# Designing a minibinder against a plant bHLH protein

The surface this binder covers is a long, largely hydrophobic stretch of helices, rich in leucine and isoleucine and bordered by charged side chains. It belongs to a basic helix-loop-helix (bHLH) domain-containing protein from flowering plants (Mesangiospermae).

Target sequence: MSSRRSRSRQQSGTSRITDDQITDLVSKLQQLLPELRNRRSDKVSAAKVLQETCNYIRNLNTEADDLSERLSELLATTDTAQAALIRSLLMQ

Starting binder, 82 residues: MTALEAAEKILAIKRELERIEKGTEELQRAVELSESVDLEEISRGVDFVARELDKLARRLRRIREMVDRVARRKARRRRGRQ

Modelled complex:
């Protein structure tokens, strides 16, 4: 696995996650461990980082739902049994 | 084939996102309520969440690229029929 982070151009939007946002969040999560072990972080700070993490996960869920809808729309004009099956799977 | 693969990956990542969301909520409650979850268990949970988030974000980008390829292929087919 490469240790180098790839960088991509940021595109505006509340439903999109940038590489900088995930890098910052992952860094905060990784720093929680030594802080908790050494009793340097209070519970309010740790709980806030975890709440940010939950919000980020919800944003990823929104992106996944958008991709599911987009794929279903692309397949709506494809008249095959496979396209119908795929659309059915996406509606689960 | 690419469309089916994309659909399977979308369903898989949605299940993983739900799993990690619930795990993260459990960690948050444990930290807030001072439950007797030991430090080692909290540490494993935080490490797992950090590693999984990075992987899931990259997987989602790859799935987006797959869906984009489906869209481009479909657009080319329509132009070729005109």
């Amino acid at each position: 696995m490469s240790s180098r982070r790839s960088r991509s151009r940021q595109q505006s939007g509340t439903s999109r996650i940038t590489d900088d946002q995930i890098t910052d969040l992952v860094s905060k999560l990784q720093q929680l461990l030594p802080e908790l072990r050494n009793r340097r972080s209070d519970k309010v700070s740790a709980a806030k980082v975890l709440q940010e993490t939950c919000n980020y996960i919800r944003n990823l869920n929104t992106e996944a739902d958008d991709l599911s809808e987009r794929l279903s729309e692309l397949l709506a004009t494809t008249d095959t049994a496979q396209a119908a099956l795929i659309r059915s799977l996406l509606m689960q | 084939m690419t469309a089916l693969e994309a659909a399977e990956k979308i369903l898989a990542i949605k299940r993983e996102l739900e799993r990690i969301e619930k795990g993260t909520e459990e960690l948050q409650r444990a930290v807030e309520l001072s439950e007797s979850v030991d430090l080692e268990e909290i540490s494993r949970g935080v490490d797992f969440v950090a590693r999984e988030l990075d992987k899931l974000a990259r997987r989602l980008r790859r799935i987006r690229e797959m869906v984009d390829r489906v869209a481009r292929r479909k657009a080319r087919r329509r132009r070729g029929r005109q």

The binder lays two helices, joined by a loop, against this surface. Each round mutates the template, meaning the best design so far. All structures and effects on binding described here are predicted by computation, not measured.

## Round 1: R77P

Binder Arg77, near the end of the second helix, has no steady contact with the target. With proline there, the design ranks about the same, and the template is kept. Proline makes no steady contact either, so any disturbance to the helix probably falls outside the interface.

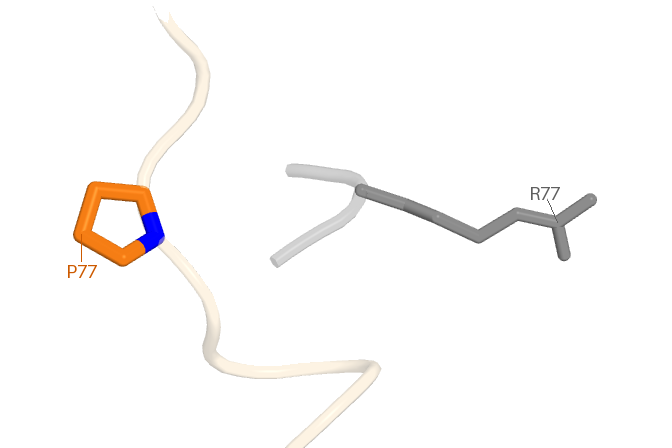
R77P, with the old binder laid onto the new pose, the old side chain gray and the new one orange; target residues, blue in close-ups, are too distant to appear. Each close-up shows one of several predicted models, with close polar atoms joined by dashes; the text goes by what most predictions agree on, which may be fewer bonds.

## Round 2: R64K

Binder Arg64 forms a salt bridge with target Glu63 and rests against target Leu67. The modelled interface is essentially unchanged by lysine, and the template stands. Lys64 keeps the leucine contact but loses the salt bridge, which suggests that this charge pair contributes little.

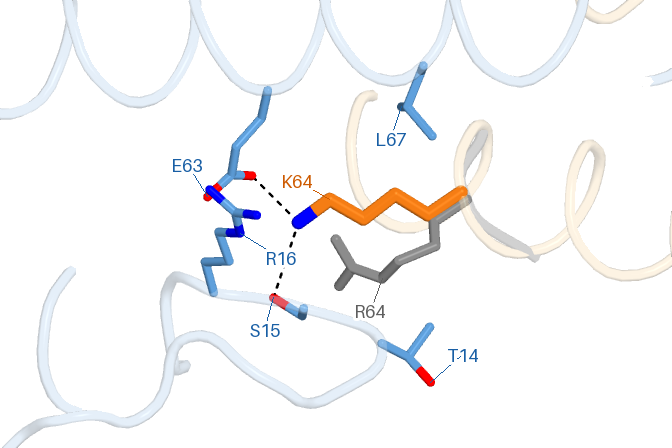
R64K beside target Glu63 and Leu67, with Thr14, Ser15 and Arg16 of the target also drawn.

## Round 3: D68Q

Binder Asp68 pairs with the oppositely charged target Arg70. By the score, the glutamine variant is level with the template and is not adopted. Gln68 has no lasting target contact, so this salt bridge also appears dispensable, perhaps because water competes for both charges.

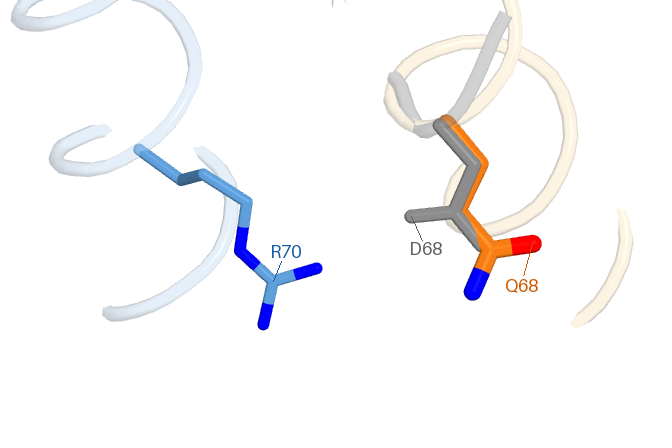
D68Q with target Arg70.

## Round 4: L11R, L27F, I42V and L53V

Binder Leu11 meets target Leu89, binder Leu27 meets target Leu50, and binder Ile42 grazes target Leu36. Binder Leu53 lies against target Ile22, Tyr56 and Ile57. The combination ranks lower and is discarded.

The binder shifts on the target. Arg11 and Phe27 keep their partners, with Arg11 also reaching target Gln92, while Val42 brushes target Ala46 and Val53 loses target Ile22. The shorter valine may leave the interface underfilled, but its effect cannot be separated from those of the other mutations.

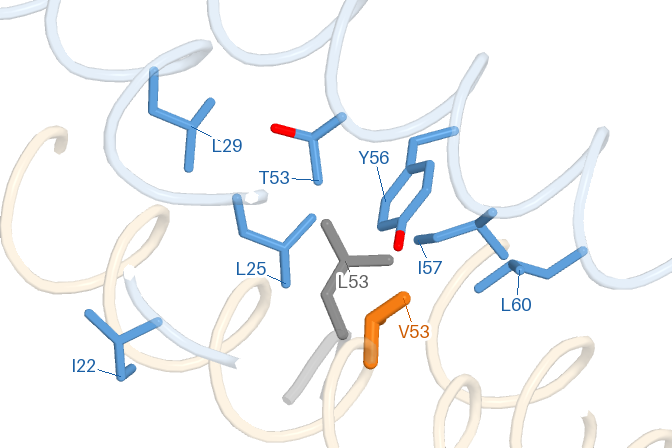
L53V among target Ile22, Leu25, Leu29, Thr53, Tyr56, Ile57 and Leu60.

## Round 5: I20A

Binder Ile20, in the first helix, presses against target Ile57. With alanine in its place, the modelled interface improves, and I20A enters the template.

Ala20 only skims that isoleucine, but contacts change elsewhere. Binder Val31 and Val37 now reach target Ile22, and binder Leu39 reaches target Gln21. Some second-helix contacts disappear, including the salt bridge from binder Arg61 to target Asp19. A plausible reading is that the smaller side chain lets the binder settle differently, bringing its loop region against the target's first helix.

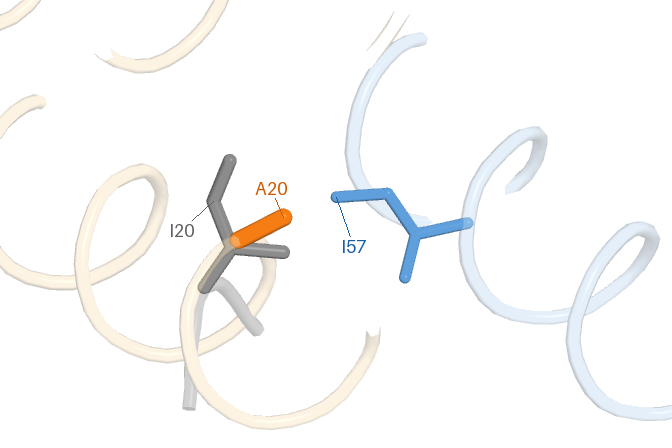
I20A with target Ile57.

## Round 6: T24V, S34P, L39Y and V67L

Binder Thr24 touches target Thr53 and Cys54, while Ser34 in the binder's loop has no regular partner. Binder Leu39 meets target Gln21 and Leu25, and binder Val67 meets target Leu67 and Arg70. The variant is superior by the score, and all four mutations are carried forward.

Val24 keeps the contact with target Cys54, and Pro34 forms a main-chain hydrogen bond with target Ile17. Tyr39 adds target Ile17 to its position's partners, and the binder's new Leu67 adds target Leu71. Proline may steady the loop while the larger side chains fill spare room, although no single mutation can take the credit.

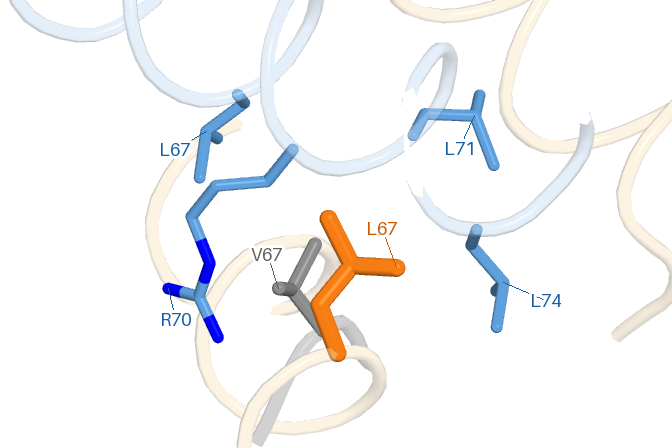
V67L with target Leu67, Arg70, Leu71 and Leu74, the old binder laid onto the new pose.

## Round 7: L67M

Binder Leu67 sits against target Leu67, Arg70 and Leu71. Methionine leaves the ranking about where it was, so leucine stays. Met67 touches the same residues, suggesting that either aliphatic side chain suits this patch.

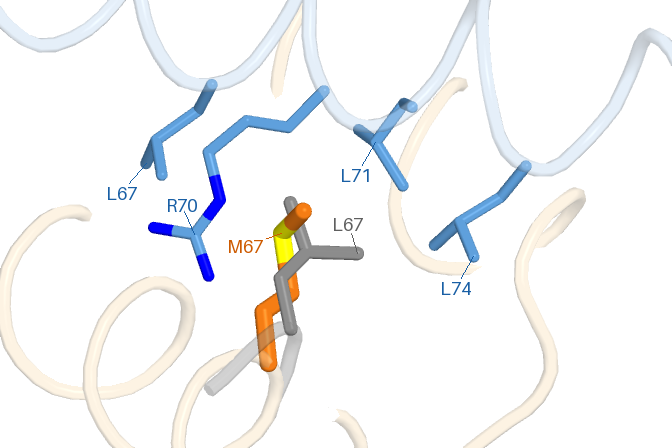
L67M with target Leu67, Arg70, Leu71 and Leu74.

## Round 8: L17R, D38E, D47Q and L53M

Binder Leu17 contacts target Leu60 and Asn61, and binder Asp38 grazes target Gly13 and Thr14. Binder Asp47 forms a salt bridge with target Lys28, while binder Leu53 nestles among target Leu32, Tyr56, Ile57 and Leu60. The modelled interface deteriorates, and the template is retained.

Arg17 lies against target Ile57 and hydrogen-bonds to target Asn61. Glu38 brushes target Ser15, Gln47 loses the salt bridge, and Met53 trades target Leu60 for Thr53. Binder positions 17 and 53 thus both give up target Leu60, a possible cause that this combination cannot isolate.

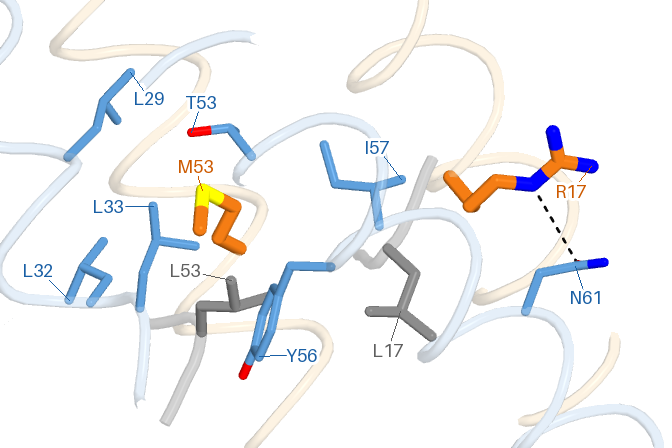
L53M and L17R with target Leu29, Leu32, Leu33, Thr53, Tyr56, Ile57 and Asn61.

## Round 9: S36N

Ser36 in the binder's loop hydrogen-bonds to target Thr14. The asparagine variant ranks alongside the template and is set aside. Asn36 makes only glancing contact with target Thr14 and Ser15, so the hydrogen bond seems to matter little.

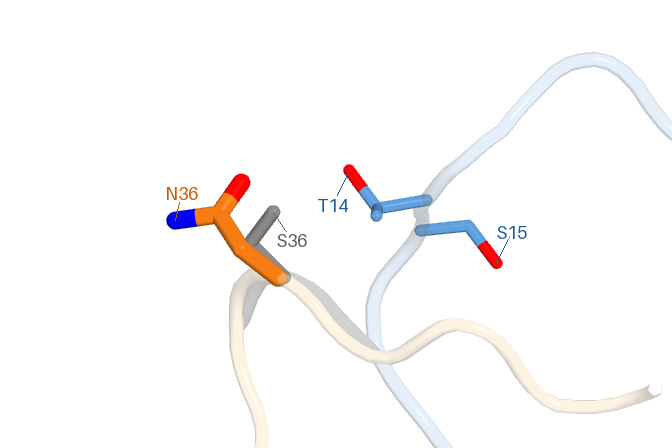
S36N with target Thr14 and Ser15.

## Round 10: E35Y

Binder Glu35 holds target Arg16 through a salt bridge and a main-chain hydrogen bond. By the score, tyrosine makes no appreciable difference, and glutamate remains.

Tyr35 only skims target Ser15, Arg16 and Ile17, and binder Ser36 loses its hydrogen bond. New contacts from binder Ile10 to target Ser68 and from binder Val24 to target Ile57 may offset these losses.

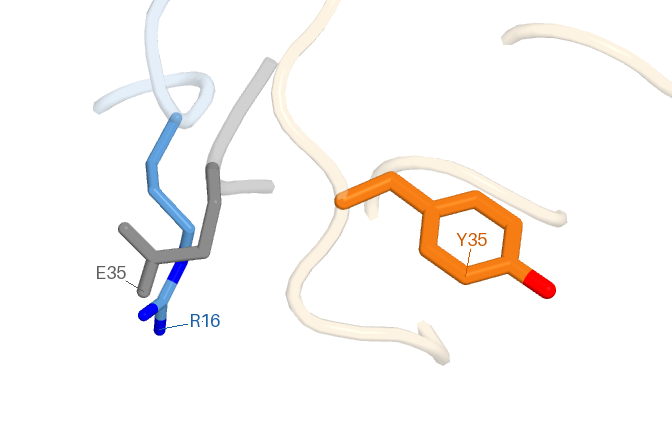
E35Y with target Arg16.

## Round 11: K74E

Binder Lys74 lightly touches target Leu74 and Thr77. The modelled interface holds steady under the charge reversal, which is not carried forward. Glu74 has no persistent partner, as might be expected at the edge of the site.

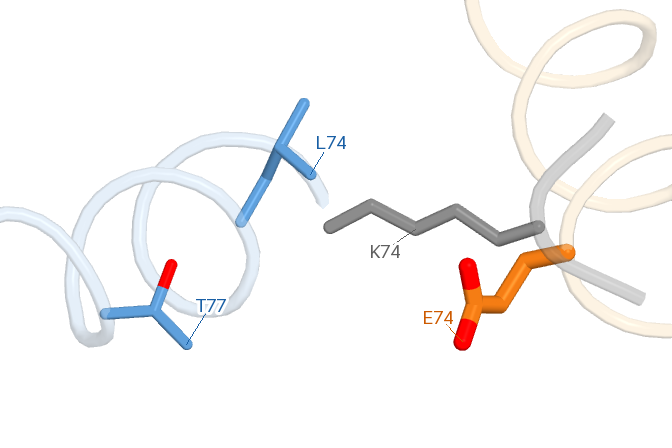
K74E with target Leu74 and Thr77.

## Round 12: L17R

Binder Leu17, which lies against target Leu60 and Asn61, is now mutated alone. The design is inferior by the score, so leucine is kept.

Arg17 again exchanges target Leu60 for Ile57 and hydrogen-bonds to target Asn61. Binder Val24 loses target Cys54, and binder Asp54 and Ala57 lose target Tyr56. The new hydrogen bond apparently cannot repay the loss of hydrophobic packing. This mutation may therefore account for at least part of the round 8 result.

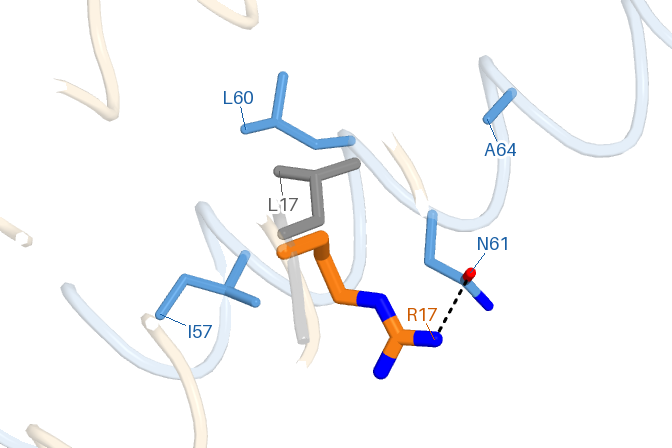
L17R with target Ile57, Leu60, Asn61 and Ala64.

## Round 13: A20E

In the current template, binder Ala20 rests on target Ile57. The glutamate variant ranks far lower and is rejected.

Glu20 hardly contacts that isoleucine. Despite some gains elsewhere, binder Leu27 and Val31 lose target Leu25 and Ile22, respectively. A larger, charged side chain is probably costly beside this nonpolar surface. Since alanine also outranked isoleucine, small size appears to matter here.

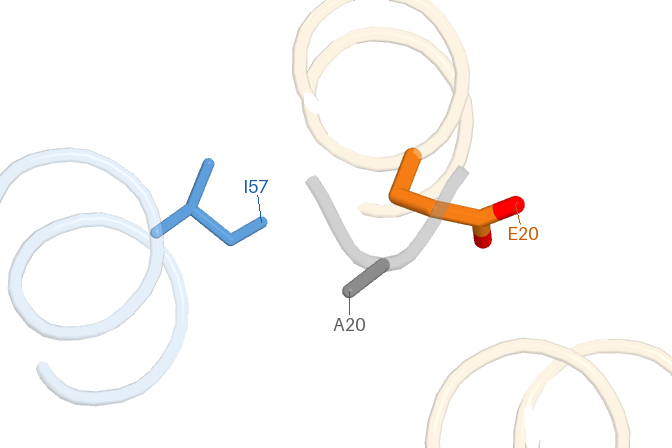
A20E with target Ile57.

## Round 14: S36R

Binder Ser36, the hydrogen-bond partner of target Thr14, becomes arginine. The ranking scarcely moves, and the template stands. Arg36 merely brushes target Ser15, supporting the inference from round 9 that the bond is optional.

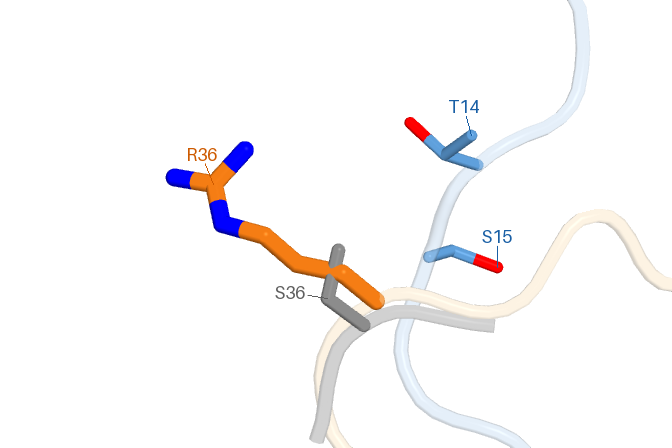
S36R with target Thr14 and Ser15.

## Round 15: E21P, L27Y, E35A and S36P

Binder Glu21 grazes target Ile57 and Asn61, and binder Leu27 spans target Leu25 and Leu50. Binder Glu35 and Ser36 make polar contacts with target Arg16 and Thr14, respectively. The modelled interface deteriorates sharply, and none of the mutations is kept.

Pro21 meets target Ile57, Ala35 skims target Arg16, and Pro36 rests on target Thr14 and Ser15. Tyr27 adds target Ile17 and Leu29, plus a hydrogen bond to the main chain of target Ile22, but binder Pro34 loses its hydrogen bond to target Ile17. Proline at position 21 may distort the first helix, or the bulky tyrosine may displace the loop; this round cannot tell which.

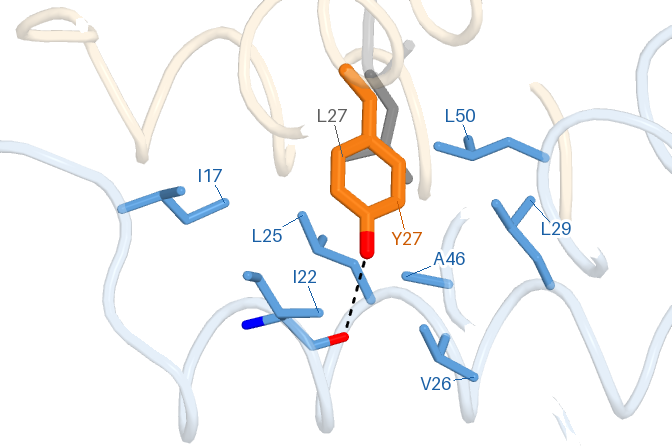
L27Y among target Ile17, Ile22, Leu25, Val26, Leu29, Ala46 and Leu50.

## Round 16: K14M, L17F, Y39W and L67W

Binder Lys14 touches target Ala64, forms a salt bridge with target Asp65, and hydrogen-bonds to target Ser68 and the main chain of target Leu90. Binder Leu17 meets target Leu60 and Asn61, binder Tyr39 covers target Ile17, Gln21 and Leu25, and binder Leu67 meets target Leu67, Arg70 and Leu71. By the score, the variant is far inferior and is dropped.

The prediction cannot place this binder reliably, so no new contacts explain the result. Removing the lysine's polar bonds and crowding the interface with large rings are both plausible causes.

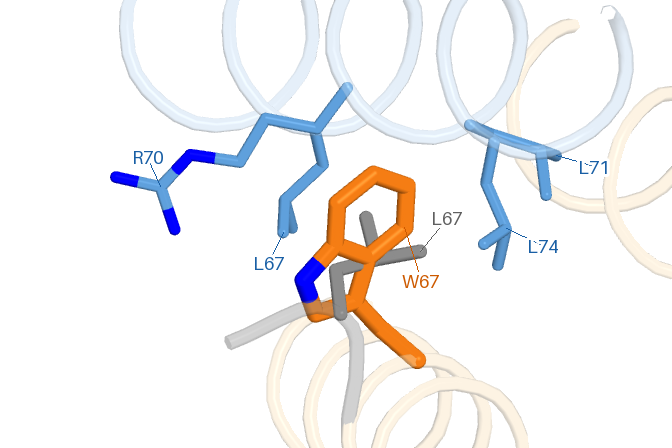
L67W with target Leu67, Arg70, Leu71 and Leu74.

## Round 17: L11D, P34V, D38E and L53F

Binder Leu11 lies on target Leu89 and Leu90. In the binder's loop, Pro34 hydrogen-bonds to target Ile17 and Asp38 grazes target Gly13 and Thr14. Binder Leu53 sits among target Leu32, Tyr56, Ile57 and Leu60. This design ranks much lower, leaving the template in place.

Its position on the target is too uncertain to assign contacts. On chemical grounds, Asp11 could bring charge against leucines, Val34 could loosen the loop, and Phe53 could overfill its site, but none is tested alone.

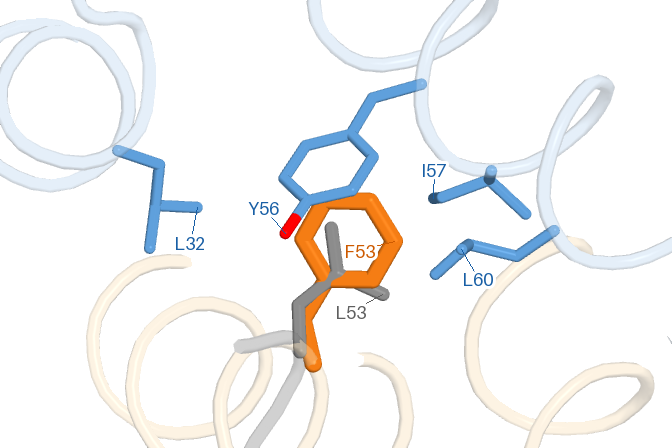
L53F with target Leu32, Tyr56, Ile57 and Leu60, the variant laid onto the earlier design's pose.

## The resulting design

The best design carries I20A, T24V, S34P, L39Y and V67L. It ranks far higher than the starting binder, and its interface is predicted with confidence.

Final sequence: MTALEAAEKILAIKRELERAEKGVEELQRAVELPESVDYEEISRGVDFVARELDKLARRLRRIREMLDRVARRKARRRRGRQ

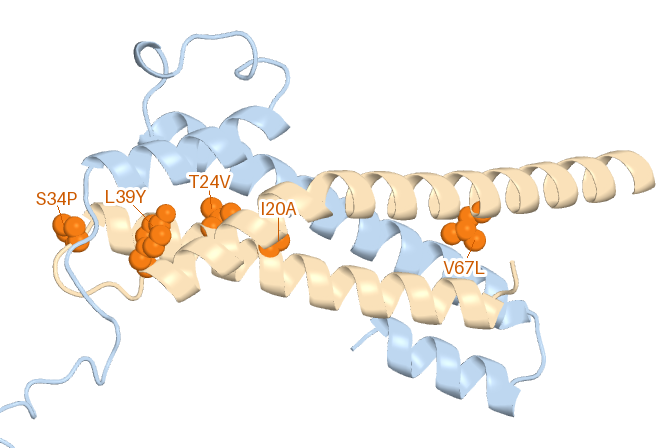
The whole final complex, with the target pale blue, the binder pale orange and side chains that differ from the start as orange spheres.

## What this target wants from a binder

The predictions favor a long hydrophobic face with closely fitted side chains. At its center, binder Leu17 and Leu53 share target Leu60, and a small residue at binder position 20 accommodates target Ile57. Leu17 and Ala20 have the clearest support, because single mutations test them. Farther along, binder Leu11 covers target Leu89 and Leu90, binder Lys14 supplies a network of polar bonds, and binder position 67 accepts leucine or methionine. Binder Pro34 and Tyr39 engage target Ile17, although their predicted benefit is established only together with binder Val24 and Leu67.

The polar contacts of binder positions 35, 36, 64 and 68 can each be lost with little predicted effect. The predictions disfavor arginine at position 17 and especially glutamate at position 20. More tentatively, since the evidence comes from combined mutations, they argue against charge at position 11, proline within the first helix, and larger aromatic rings where leucines already fit.